Side-chain substitutions in a minibinder against bacterial thioredoxin

The surface around the active site of bacterial thioredoxin poses a mixed chemical problem: a binder must cover exposed nonpolar side chains while accommodating the backbone polar groups and charged residues beside them. Here an 86-residue minibinder is varied, with each mutant built on the current lead and compared with it. All structures and effects are predicted, and none comes from measurement.

Target sequence: MAENSATVAVTDDSFNQDVLSSSTPVLVDFWATWCGPCKMVAPVLEEIASEKAGDLKVAKIDVDANPATARDFQVVSIPTLILFKDGQPVKRIVGAKGKAALLREIADDLG

Starting binder sequence: GELRRELLREMLEVFEEHLEEYRRLKRGGSAEEIREFRKRVNDEFERRAKRKFGKEALEEFWEYISEKYGKYLLIPFDERIRRLRQ

Modelled complex:
């Protein structure tokens, strides 16, 4: 697959550097390849990542391949989105949601 | 509604068709092989569901499942089948 993607793949090993140490807020998508509803969210996140570049970083972590981070942040269902700001989880969004709903959920935290 | 039950029936039917393969992979397969298996089974369900019921119906089904039963997506394949039959 040879696509340019605005979202960033992260792992258990890179999470501290790519998410927790980021100076930009990071919206993290916890997903898995076998998760049907996760596929519905993916194109929405690419749009958000493109539109908000510079103001918001959008990261994706495959919980099947990277179970430690999901455990550490108590992710017990997928898809789950967690917004991190200054290394802290500030918003948790559970379930597949559309673009307008996602932007509404995080608007106050992007200030 | 009735469409959600039809989609659930289709999903369980596809999963049950692959249950023997899962049992073999669980005993001797790698985590990567099991992950690839789960992706194949999900892709097959989606293909059948789109063909029989349409893309919009599948999307509504997934939205509902992810909000109400998202925990069942993270449990083992055979346990998922058992719980979803309830």
């Amino acid at each position: 697959m040879a696509e340019n993607s605005a979202t960033v793949a992260v792992t258990d090993d890179s999470f501290n550097q790519d998410v927790l140490s980021s100076s930009t807020p990071v919206l993290v998508d916890f997903w898995a390849t076998w998760c049907g509803p996760c596929k519905m969210v993916a194109p929405v996140l690419e749009e958000i990542a493109s539109e908000k570049a510079g103001d918001l970083k959008v990261a994706k972590i495959d919980v099947d391949a990277n179970p430690a981070t999901a455990r550490d942040f108590q992710v017990v269902s997928i898809p789950t989105l967690i917004l991190f700001k200054d290394g802290q989880p500030v918003k948790r969004i559970v379930g597949a949601k559309g673009k307008a709903a996602l932007l509404r959920e995080i608007a106050d935290d992007l200030g | 509604g009735e469409l959600r039950r039809e989609l659930l029936r289709e999903m369980l039917e596809v999963f049950e068709e692959h249950l023997e393969e899962y049992r073999r992979l669980k005993r001797g397969g790698s985590a990567e092989e099991i992950r690839e298996f789960r992706k194949r089974v999900n892709d097959e369900f989606e293909r059948r569901a789109k063909r029989k019921f349409g893309k919009e119906a599948l999307e509504e089904f997934w939205e509902y499942i992810s909000e109400k039963y998202g925990k069942y997506l993270l449990i083992p394949f055979d346990e998922r089948i058992r719980r979803l039959r309830q």

At the start, binder helix 2 lies against target Thr33, Trp34, Lys39 and Asp64. Helix 3 and the following loop cover target Gly36, Pro37, Met40, Val76 to Ile78, and Gly95 to Lys97. Substitutions always refer to the binder.

With E67Q in helix 3 and R80Y in helix 4, predicted affinity rises sharply. Glu67 forms a salt bridge with target Lys97, whereas Gln67 only grazes that region, and Tyr80 loses the arginine's faint contact with target Trp34. Binder Gly70 and Leu73 gain backbone hydrogen bonds to target Ile78 and Trp34, respectively. Closer seating may explain the gain, though neither substitution can be credited alone. Both are kept.

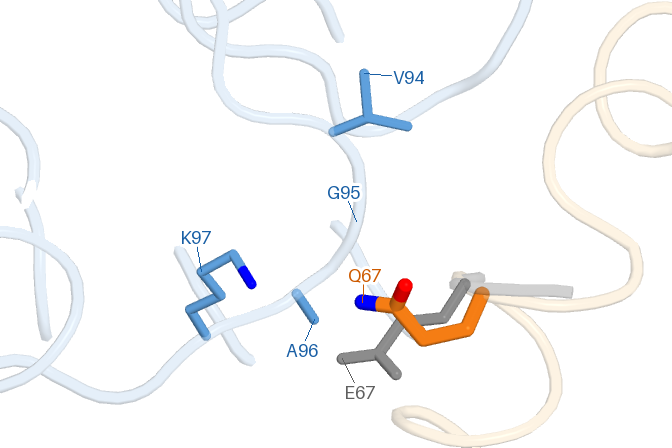
E67Q, with the old side chain in gray, the new one in orange, and target Val94, Gly95, Ala96 and Lys97 in blue. Throughout, dashed lines are the polar contacts of just the one model drawn; the text goes by what most predictions agree on, which may be fewer bonds.

I75L in the loop and I81V in helix 4 are together predicted to stabilize the complex, and both carry forward. Neither position touches the target consistently, before or after. Binder Leu73 exchanges its hydrogen bond to target Trp34 for packing against it, but the contacts offer no clear explanation.

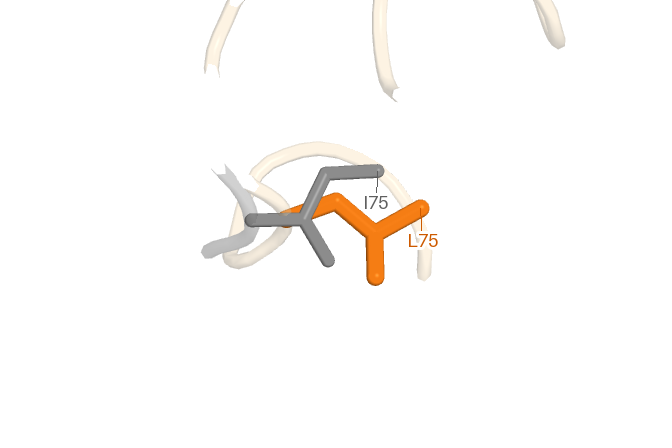
I75L, with no target residue near enough to draw.

Combining R35W and D43F in helix 2 is expected to reduce affinity greatly. Arg35 and Asp43 form salt bridges with target Asp64 and Lys39, respectively, which aromatic rings cannot reproduce. Lost charge pairing and added bulk are plausible causes, but the mutant cannot be placed reliably on the target, and it is dropped.

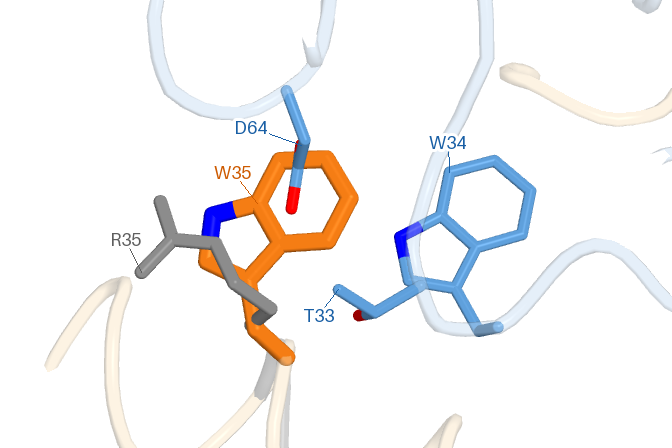
R35W laid onto the earlier design's pose, with target Thr33, Trp34 and Asp64.

F37M in helix 2 leaves predicted affinity about the same. Neither phenylalanine nor methionine makes lasting contact with the target here, and the current lead is unchanged.

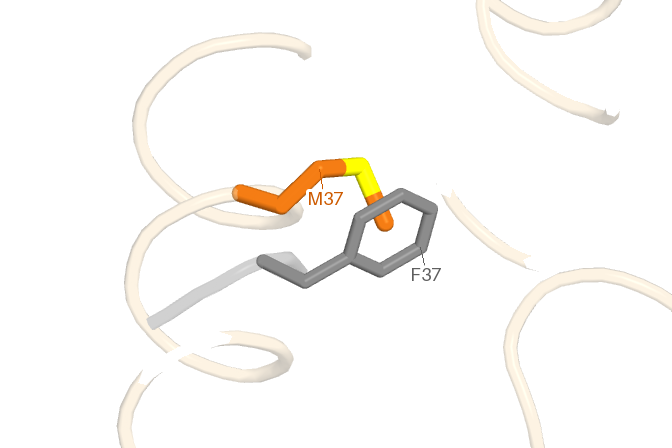
F37M, with no target residue within drawing range.

E46P in helix 2, paired with L73Y in helix 3, is predicted to destabilize the complex strongly. Proline removes the salt bridge from Glu46 to target Lys39 and may distort the helix. Tyr73 retains leucine's contacts with target Trp34, Pro37 and Ile78 and adds Cys35, while binder Leu74 loses target Ser77. Either substitution could be responsible, and neither is kept.

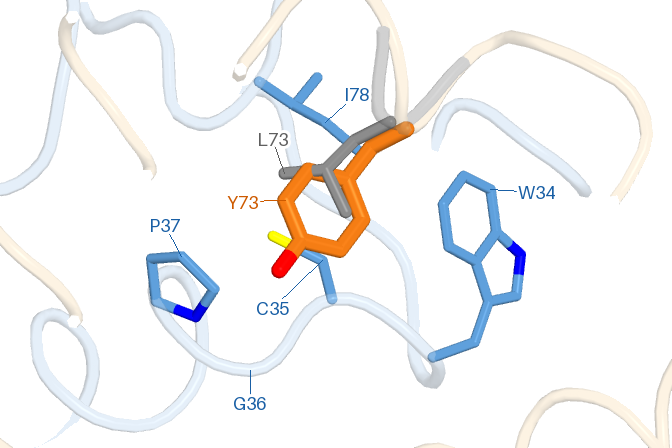
L73Y beside target Trp34, Cys35, Pro37 and Ile78.

Predicted affinity rises with L73M, which joins the current lead. Like leucine, Met73 rests against target Trp34 and Pro37, but it reaches Cys35 instead of Ile78. Binder Leu74 gains target Trp34 and loses Ser77, and binder Arg35 loses its salt bridge. The flexible, unbranched methionine may fit the surface around the cysteine well enough to outweigh these losses.

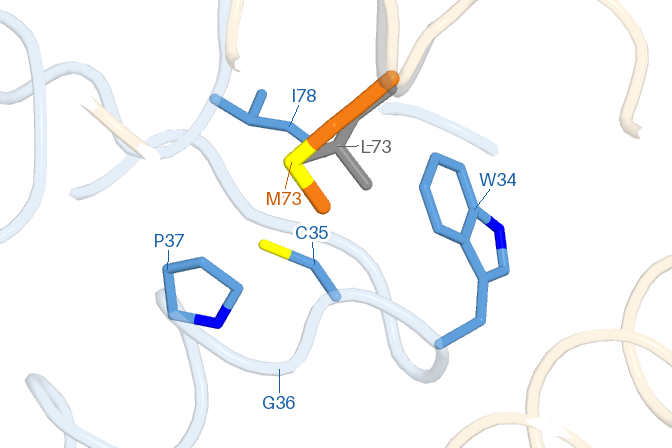
L73M beside target Trp34, Cys35, Pro37 and Ile78.

When K71R in helix 3 accompanies L74E in the loop, predicted affinity falls steeply. The backbone hydrogen bond from Lys71 to target Ser77 gives way to a glancing contact. Glu74 keeps target Trp34 but loses leucine's packing against Val76 and Ile78. A carboxylate probably suits this nonpolar patch poorly, although Arg71 may share the cost. Both are discarded.

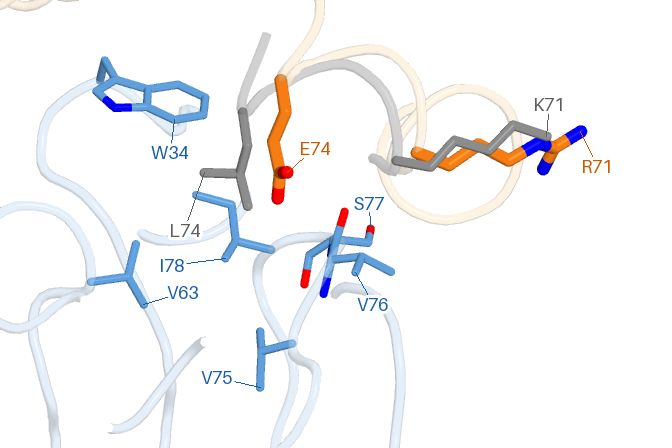
L74E and K71R with target Trp34, Val76, Ser77 and Ile78.

R35L together with F37M, both in helix 2, is expected to enhance affinity, and the pair is adopted. Leu35 lies against target Asp64, as arginine does, Met37 stays out of contact, and binder Leu74 regains target Ser77. Since F37M alone is neutral in an earlier lead, R35L is the likelier contributor. With the Arg35 salt bridge already gone, leucine may supply similar packing with less flexibility to lose.

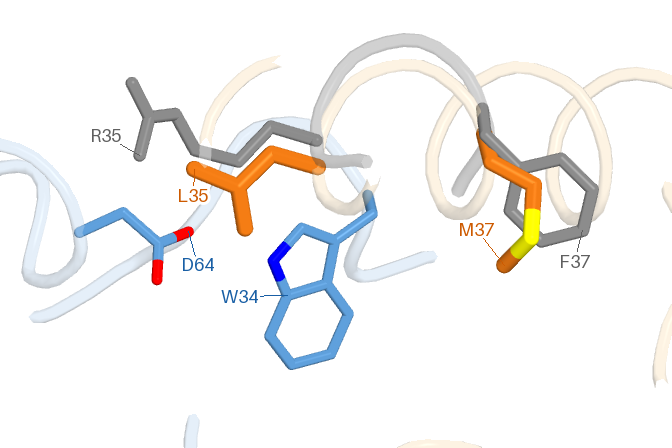
R35L and F37M with target Trp34 and Asp64.

The mutant carrying W62Y in helix 3 and L74F in the loop is predicted to destabilize the complex and is set aside. Tyr62 covers target Gly36, Pro37 and Met40, as tryptophan does. Phe74 adds target Val63 to leucine's partners, while binder Ser66 stops packing against target Ala96. The altered ring size at 62 or the extra bulk at 74 may disturb the fit.

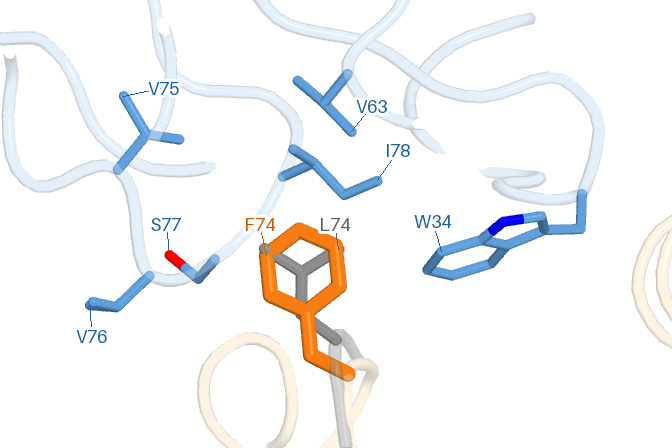
L74F among target Trp34, Val63, Val76, Ser77 and Ile78.

With D43E in helix 2, predicted affinity falls. Despite the conserved charge, the salt bridge to target Lys39 dwindles to a marginal contact. Binder Trp62 also loses target Met40, although binder Asn42 gains a hydrogen bond to the target Trp34 backbone. The extra methylene seems to misplace the carboxylate, and Asp43 stays.

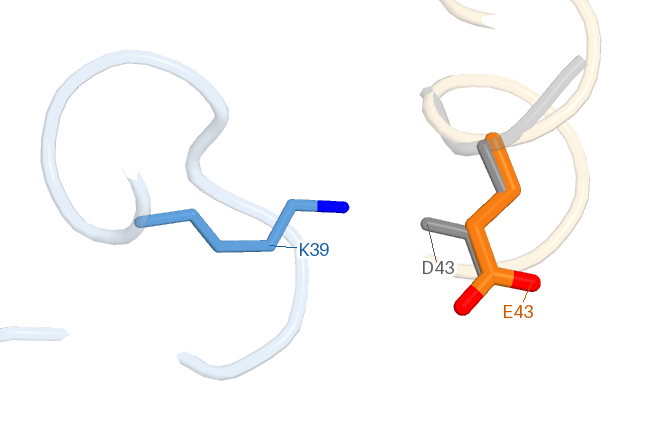
D43E with target Lys39.

K39E, at the binder's own Lys39 in helix 2, has little effect on predicted affinity and is not adopted. Both side chains lie against target Thr33 and Trp34, and binder Glu63 gains contact with target Ala96. Tolerance of charge reversal suggests that this position packs mainly through its methylene groups.

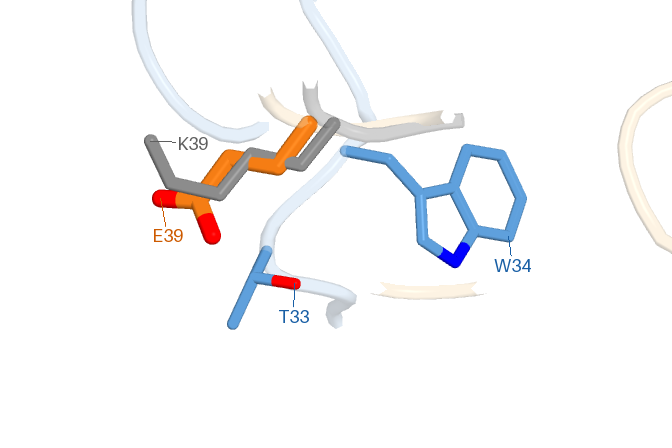
K39E beside target Thr33 and Trp34.

Introducing N42P in helix 2 and K71P in helix 3 is expected to reduce affinity. Pro42 preserves asparagine's contact with target Trp34, and Pro71 packs against target Ser77, which lysine only brushes. However, binder Lys39 and Met73 lose Trp34, with Met73 gaining target Ile78, and binder Leu35 leaves target Asp64. Proline lacks a backbone amide hydrogen, so helix distortion may underlie these shifts. Neither substitution is retained.

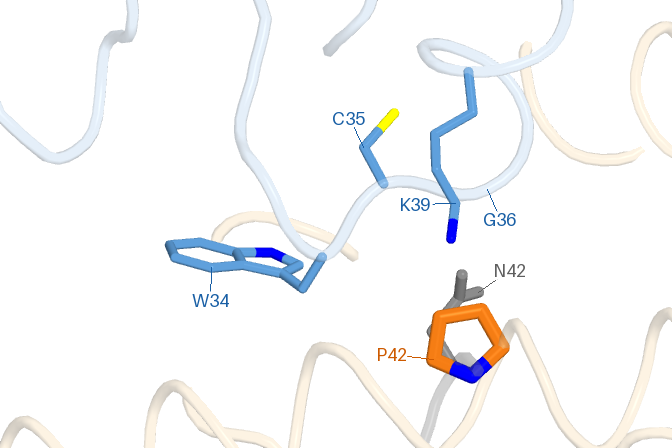
N42P with target Trp34, Cys35, Gly36 and Lys39.

Predicted affinity is essentially unchanged by K39Q, so the current lead stands. Gln39 holds target Trp34 but loses Thr33, suggesting that the threonine contact is dispensable.

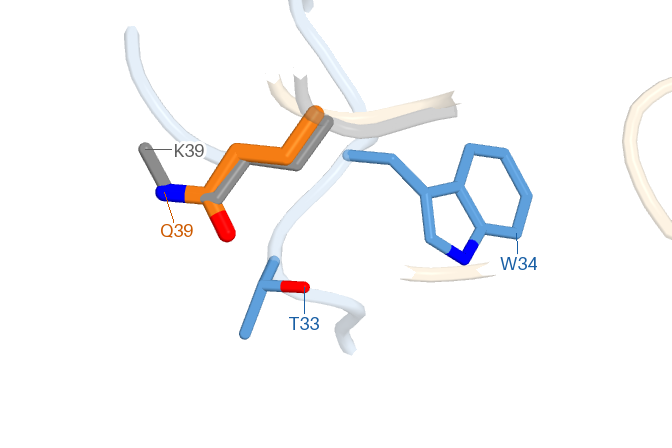
K39Q beside target Thr33 and Trp34.

R38V and K39S, adjacent in helix 2, are predicted to destabilize the complex severely and are rejected. Val38 still meets target Trp34, but Ser39 loses both Thr33 and Trp34. Binder Leu35 and Asn42 lose their packing, and Glu46 its salt bridge. The short side chains may loosen helix 2, a cost not offset by new backbone hydrogen bonds from binder Gly70 and Lys71 to target Ile78 and Ser77.

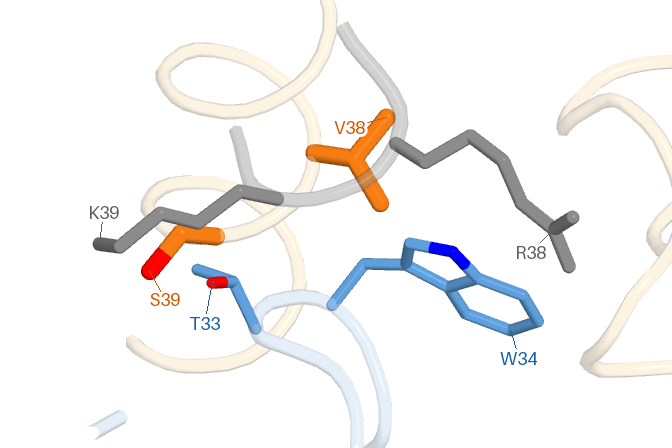
K39S and R38V with target Thr33 and Trp34.

L74Y in the loop is expected to reduce affinity markedly. Tyr74 keeps target Val76, Ser77 and Ile78 and reaches Val63, but both it and binder Lys39 lose target Trp34. The larger, hydroxyl-bearing ring probably fits this nonpolar patch less well than leucine, consistent with the glutamate and phenylalanine mutants. Leu74 remains.

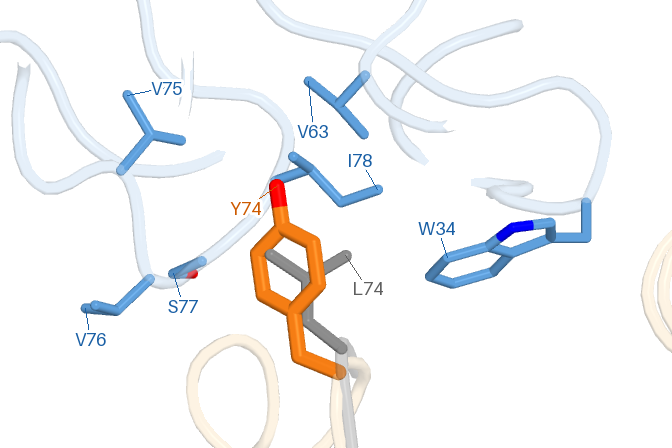
L74Y among target Trp34, Val63, Val76, Ser77 and Ile78.

Predicted affinity falls when D43E is combined with E59R in helix 3, and neither is carried forward. Glu43 again loses the salt bridge to target Lys39, and binder Asn42 trades packing against target Trp34 for a hydrogen bond to its backbone. Arg59 touches target Met40, as glutamate does. The outcome resembles that of D43E alone, which could account for it.

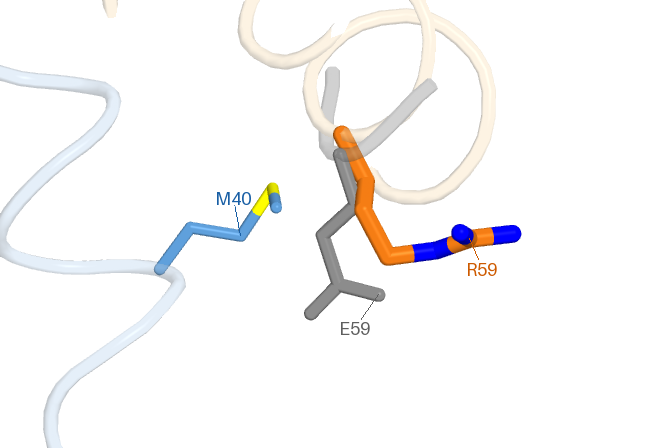
E59R with target Met40.

For S66L with M73Y, both in helix 3, predicted affinity falls sharply, and the pair is dropped. Ser66 sits against target Pro37, Gly95 and Ala96 and hydrogen bonds to the Ala96 backbone, which a leucine side chain cannot do. Tyrosine may crowd methionine's place beside target Trp34, Cys35 and Pro37. No reliable binding geometry emerges, so both explanations are tentative.

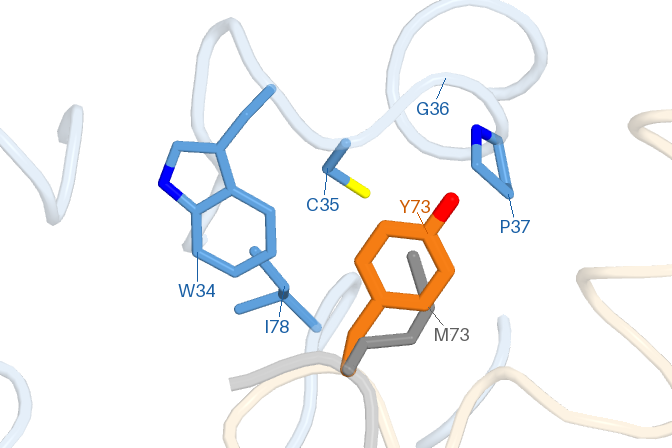
M73Y with target Trp34, Cys35, Pro37 and Ile78.

The best design overall carries R35L, F37M, E67Q, L73M, I75L, R80Y and I81V. Its predicted affinity is far above that of the starting binder, and its confidently modelled interface includes a hydrogen bond from binder Gln67 to the backbone of target Val94.

Final binder sequence: GELRRELLREMLEVFEEHLEEYRRLKRGGSAEEILEMRKRVNDEFERRAKRKFGKEALEEFWEYISQKYGKYMLLPFDEYVRRLRQ

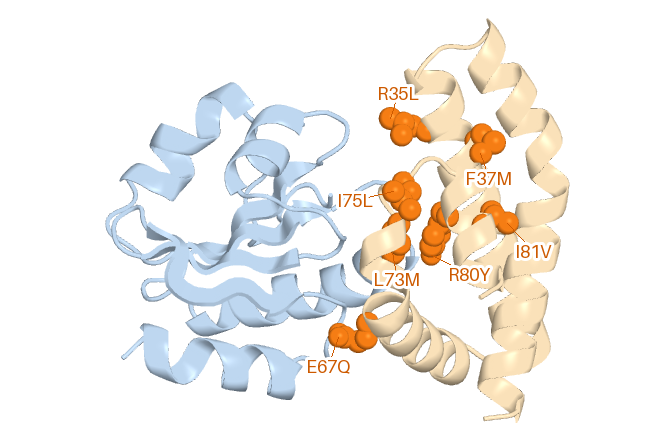
The final complex, with the target in pale blue, the binder in pale orange, and side chains that differ from the start as orange spheres.

The predictions favor a binder that covers target Trp34 and its nonpolar neighbors with aliphatic side chains: methionine at 73, reaching Cys35 and Pro37, and leucine at 74, against Val76 and Ile78. Along helix 2 they favor leucine at 35, long side chains at 38 and 39, with charge mattering little at 39, and Asp43 and Glu46 paired with target Lys39. In helix 3, the favored design keeps Trp62 over target Pro37 and Met40, while the neutral, polar Ser66 and Gln67 bond to the target backbone.

The clearest predicted penalties attach to tyrosine at 74 and glutamate at 43, each tested alone. Paired substitutions also argue, less specifically, against helical prolines, aromatics at 35 and 43, short residues at 38 and 39, leucine at 66, tyrosine at 73, and glutamate or phenylalanine at 74. In these models, fit around target Trp34 appears to matter more than reaching additional residues.